# Substitutions in a minibinder against a Chryseobacterium peptidase

An arginine on a strand stands out among the aromatic side chains of this site. It belongs to our target, a peptidase S24/S26A/S26B/S26C domain-containing protein from Chryseobacterium.

Target sequence: MILKKAENIYSEIEFFPVKKEGERYYVELHDDIANGFPSPAEDFSGKRISLDEKFLSKPDATFIGKAKGLSNFPFIMPGDYMIIRSDLEATHGDLAVVYISGEGFSAKRIDLDKNCLIPLNKDFPEISIGADEIVEIRGIVKTVFRDITTLDF

Starting 76-residue binder: MKKVKLIIIDGPFVIYEAEVPEEEAKKQGEEILEKIKEKAKEAEDPSDIEVEIGGQEYKINYPNKPFYDIELLENQ

Predicted structure:
């Protein structure tokens, strides 16, 4: 079987596929504080979480995106990661990954009332849907996360 | 006679590209997408299908809504 290597299209987002293989790591959640005092003699049978289970529950419909530009600053900064669901229908106010023919992929807020795409950084222009541009909504941004240990002032 | 680049995109990734005559690009793009759709309808798992395009097999995740675009060739 010969599969061509997938390539990123030029865009404000660098994309990574979600792998369905590899080790998962679980941490215990200590959730009995709501009852006041946990028993020292009792084994913790509370929930364990895996970040993969929490954030990547539908890996076949999920991408990871790494932001590259300032069009959503300061809410999304260059280097931030996004978890993107391709199986969700867009609704008004969602932050979505859109494909614009000739420009590539970017994240925009969807305004169904004005029929436009709005960058979260107000210094960047809105884009009207349905002009001469081909616009495809490709996924909904569910989570943004950032490695704050690399921040530099 | 003028050629353009037809690209097939699955999720955010280009999986196939070809230079085709401009007047045929839309038809070829639509034919490829229809072939992908037919394969997905037959599959037990539409997220993991293989489709023959241009004589080669490609892995497609149909729930990511594959689509095509047409790009002008840069240096003509």

All structures and outcomes here are computed, so statements about binding are predictions, not measurements. Substitutions are always in the binder, which begins without a reliable placement on the target.

## S to N at position 47, N to S at position 64

One would expect this candidate to bind about as tightly as the start. Both loop positions stay polar, no clear binding mode emerges, and we keep the starting design.

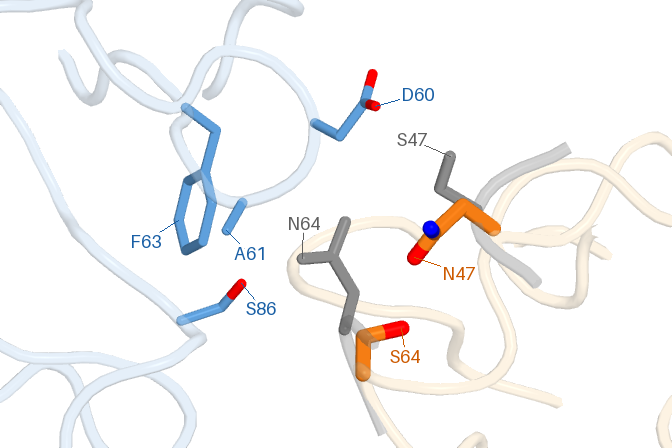
S to N at 47 and N to S at 64 (old gray, new orange), with target D60, A61, F63 and S86 (blue). Each close-up shows one of several predicted models, with close polar atoms joined by dashes; the text counts only contacts that most of the models share.

## F to Y at position 13, I to R at position 15

This candidate is predicted to bind about as well as the start. Adding a hydroxyl and a positive charge to strand 2 leaves the placement unresolved, so neither is kept.

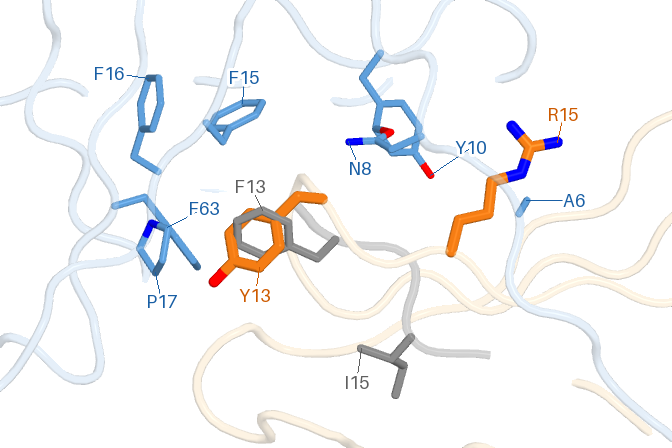
F to Y at 13 and I to R at 15, with target Y10, F15, F16 and F63.

## F to Y at position 13, N to S at position 61

Computed binding is about as strong as before. Pairing the tyrosine with a shorter polar loop residue yields no dependable contacts, and the starting design stays.

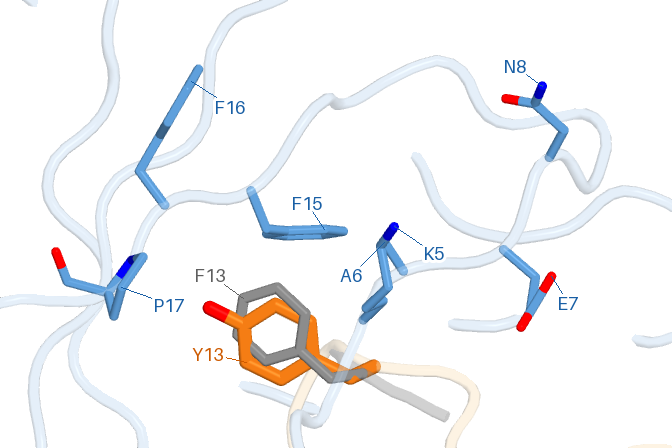
F to Y at 13, with target F15, F16 and P17.

## Y to W at position 58, K to Y at position 59

The modelled interface is plausibly as stable as before. Extra aromatic surface on strand 4 does not settle the binder, and both substitutions are dropped.

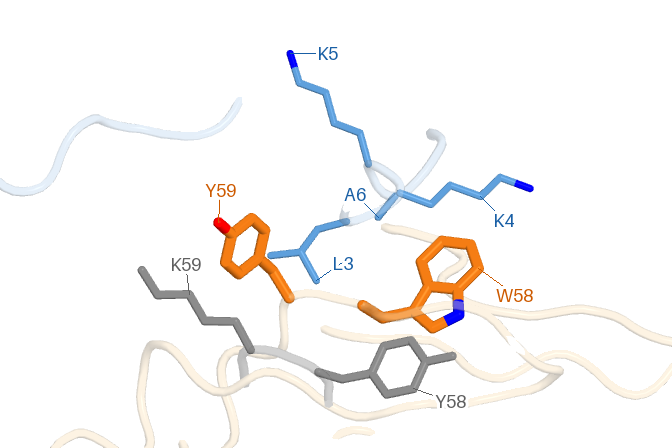
Y to W at 58 and K to Y at 59, with target L3, K4, K5 and A6.

## P to I at position 63

One would expect this candidate to bind far more tightly than the start. The binder now has a definite placement, with its loop residue I63 against target A61. Isoleucine may cover that small nonpolar side chain better, or removing proline may free the backbone. This becomes the best design so far.

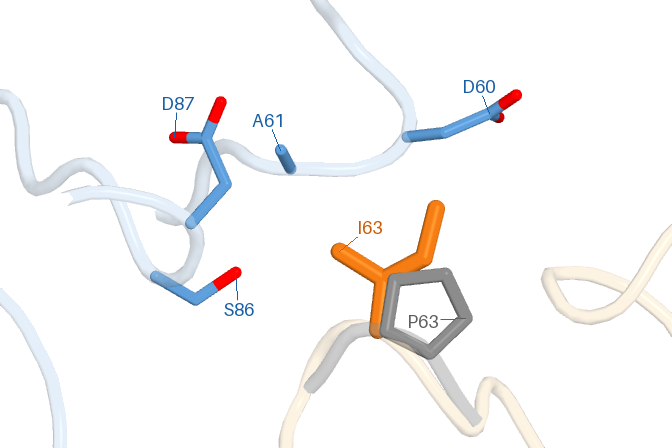
P to I at 63, with target D60, A61, S86 and D87.

## I to F at position 7

This candidate is predicted to bind far worse than the best design so far. Binder I7, on strand 1, only grazes target Y99; with phenylalanine, the whole placement becomes uncertain. The larger ring may not fit these particular surroundings, and I7 stays.

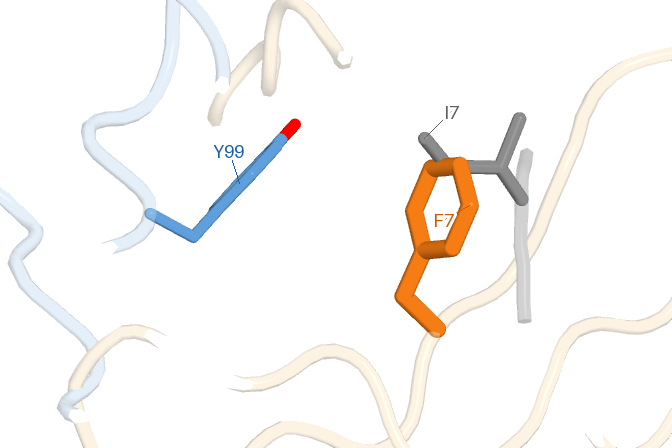
I to F at 7, overlaid on the earlier pose, with target Y99.

## P to N at position 12, S to E at position 47

Computed binding is far weaker, with no reliable placement. Binder P12 had nestled against target F15, F63 and F105, while binder S47 hydrogen-bonded to target D60. Asparagine probably suits those rings poorly, and glutamate could repel D60. Either might explain the loss, and neither is kept.

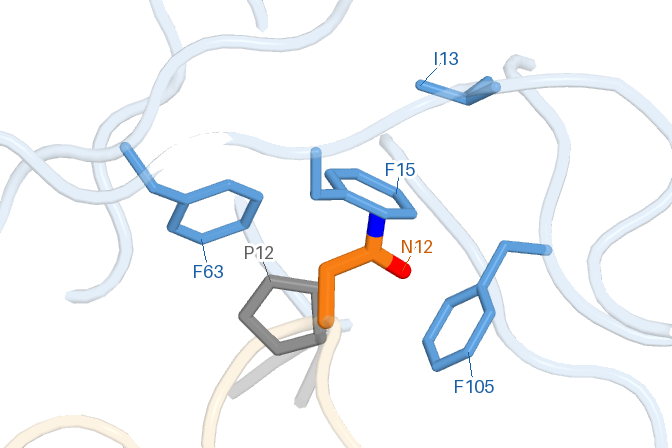
P to N at 12, overlaid on the earlier pose, with target F15, F63 and F105.

## I to V at position 7, E to G at position 17

The modelled interface is plausibly less stable. As the binder shifts, position 7 trades a glancing contact with target Y99 for one with A6. Position 17, previously without a steady partner, brushes target K4 and A6. Such faint contacts explain little, though glycine may loosen strand 2. We discard both substitutions.

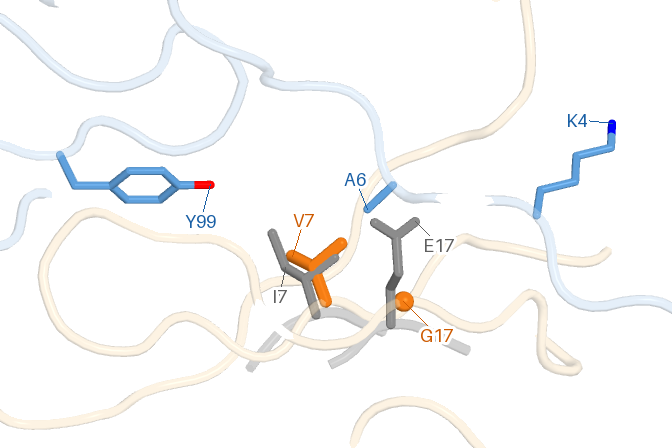
I to V at 7 and E to G at 17, with target K4, A6 and Y99.

## G to D at position 11, E to D at position 71

One would expect far weaker binding from this pair. Binder G11 had made a backbone hydrogen bond to target R138, the site's arginine, and binder E71 had skimmed target Y99. Now no placement is convincing. The loop may need glycine's flexibility, but the two effects cannot be separated, and neither substitution stays.

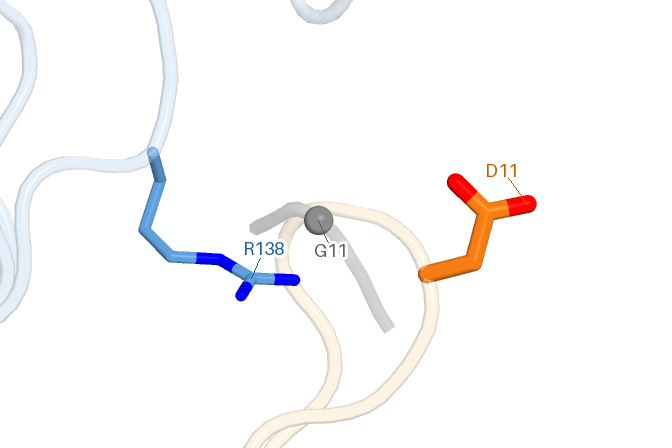
G to D at 11, with target R138.

## F to L at position 67, L to E at position 72

This candidate is predicted to bind better. On strand 5, the smaller L67 still rests against target E136 and R138 but gives up Y99. Position 72 has no steady partner before or after. The binder shifts, bringing its I9 onto target F105 and its V14 onto target A6 and I9. That added nonpolar packing may explain the gain, and both substitutions carry forward.

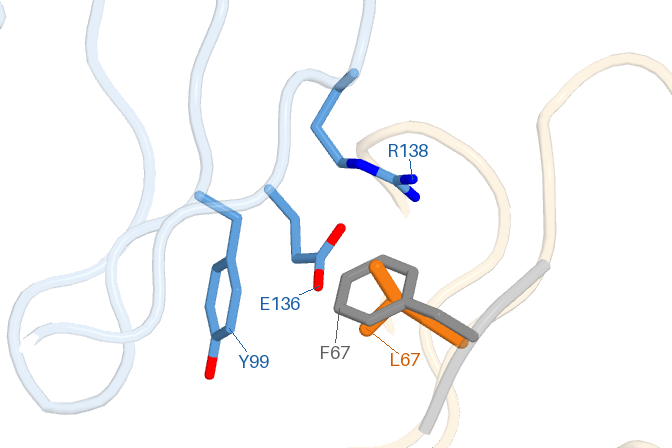
F to L at 67, with target Y99, E136 and R138.

## I to F at position 7, V to L at position 14

Computed binding is far stronger than for the best design so far. Binder F7 packs against target Y99, which isoleucine only grazed. Position 14 exchanges packing against target A6 and I9 for a backbone hydrogen bond to target Y10.

The binder moves again: its P12 backbone also bonds to target Y10, its E22 meets target L3, and its E71 meets target K5. Binder Y16 and A18 leave target L3 and M1, and binder E19 loses a salt bridge to target K4.

Both substitutions are kept. Phenylalanine alone fared badly earlier, so its value seems to depend on context, perhaps L14 or the changes at 67 and 72.

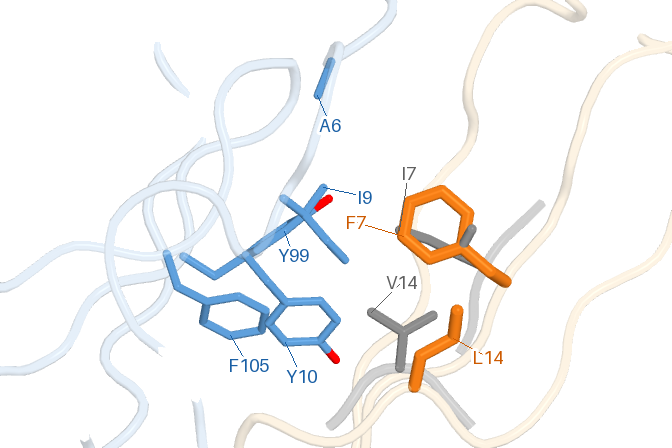
I to F at 7 and V to L at 14, with target A6, I9, Y10 and Y99.

## I to P at position 63

The modelled interface is plausibly far less stable. Restoring proline removes the packing against target A61 and supplies no lasting replacement. This lone reversal supports keeping I63.

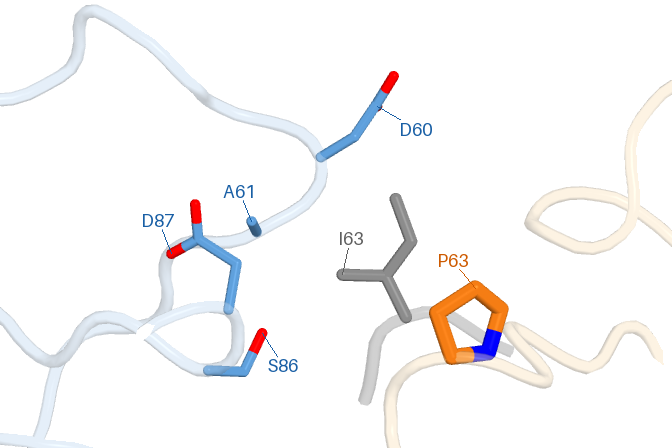
I to P at 63, with target D60, A61, S86 and D87.

## I to V at position 9, E to Q at position 72

One would expect this candidate to bind far more weakly. Binder I9 had lain against target Y99 and F105, and binder E72 had come to rest on target L3; now the placement is uncertain. Valine may fall short of the rings, or the lost charge may matter. Both substitutions are dropped.

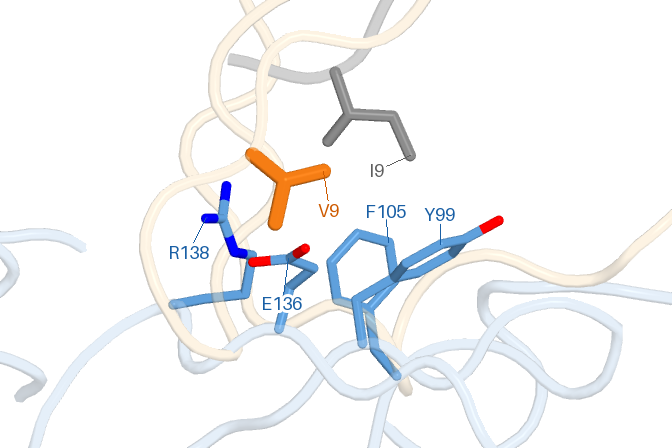
I to V at 9, overlaid on the earlier pose, with target Y99 and F105.

## E to D at position 22, E to K at position 71

This candidate is predicted to bind far worse and has no clear placement. Shortening binder E22, on helix 1, may withdraw it from target L3, while lysine at 71 could repel target K5, which the glutamate had touched. We retain both glutamates.

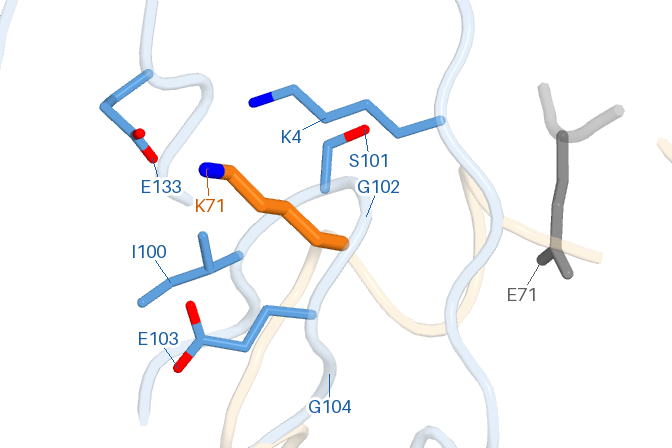
E to K at 71, overlaid on the earlier pose, with target K4, S101 and G102.

## F to G at position 13

Computed binding is far weaker. Binder F13 had sat against target F15, F16, P17 and F63. Glycine offers no side chain to this hydrophobic patch, which probably explains why the placement is lost. F13 stays.

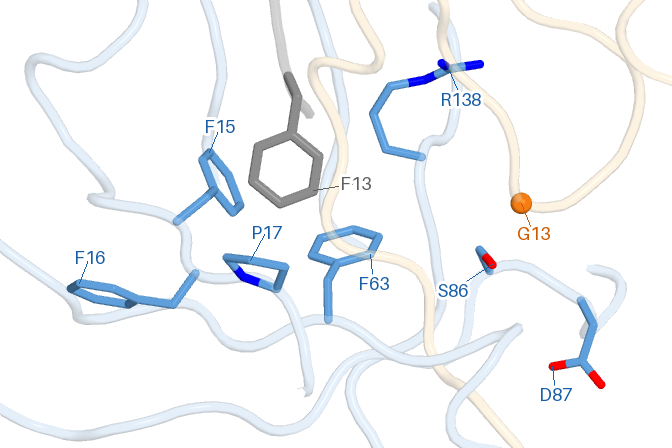
F to G at 13, overlaid on the earlier pose, with target F15, F16, P17 and F63.

## G to E at position 11

The modelled interface is plausibly far less stable. An acid might seem a natural partner for target R138, but glycine bonds to it through the backbone, and glutamate leaves the binder unplaced. Like aspartate earlier, it may crowd or strain the loop. G11 stays.

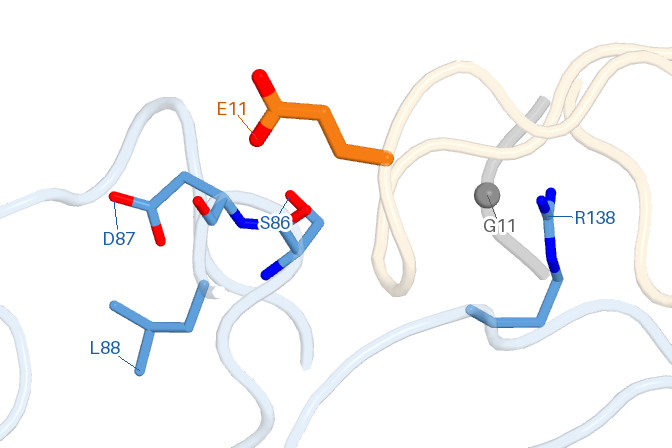
G to E at 11, overlaid on the earlier pose, with target S86, D87, L88 and R138.

## What this target wants from a binder

The best design overall combines I to F at position 7, V to L at 14, P to I at 63, F to L at 67 and L to E at 72. It has a confidently modelled interface and is predicted to bind far better than the start.

Final sequence: MKKVKLFIIDGPFLIYEAEVPEEEAKKQGEEILEKIKEKAKEAEDPSDIEVEIGGQEYKINYINKPLYDIEELENQ

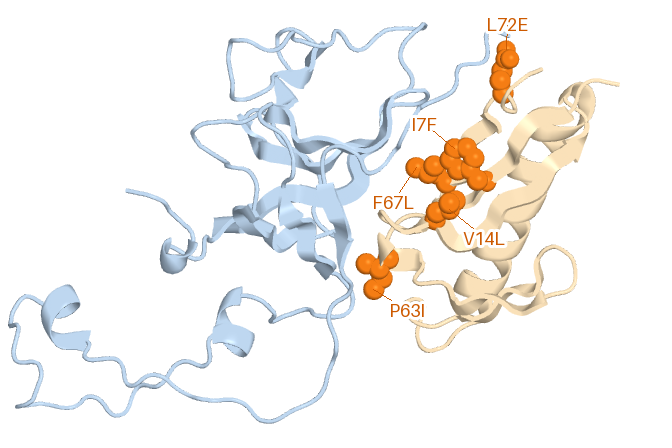
The final complex, with the target pale blue, the binder pale orange and side chains that differ from the start as orange spheres.

The predictions favor nonpolar cover for the target's rings: binder P12 and F13 against the patch around target F15 and F63, and binder I9 against target Y99 and F105. Binder F7 is favored in the company of L14, L67 and E72. Single substitutions give the clearest support to isoleucine at 63 beside target A61, the ring at 13, and glycine at 11 beside target R138.

Around this core, the favored design makes backbone hydrogen bonds from positions 12 and 14 to target Y10, offers a small hydroxyl at 47 to target D60, and places glutamates at 22, 71 and 72 near target L3 and K5.

The predictions argue against proline at 63, glycine at 13 and acids at 11. Less certainly, because these changes came in pairs, they discourage shortening residues 9 or 22, making 12 polar, or placing like charges opposite target D60 and K5.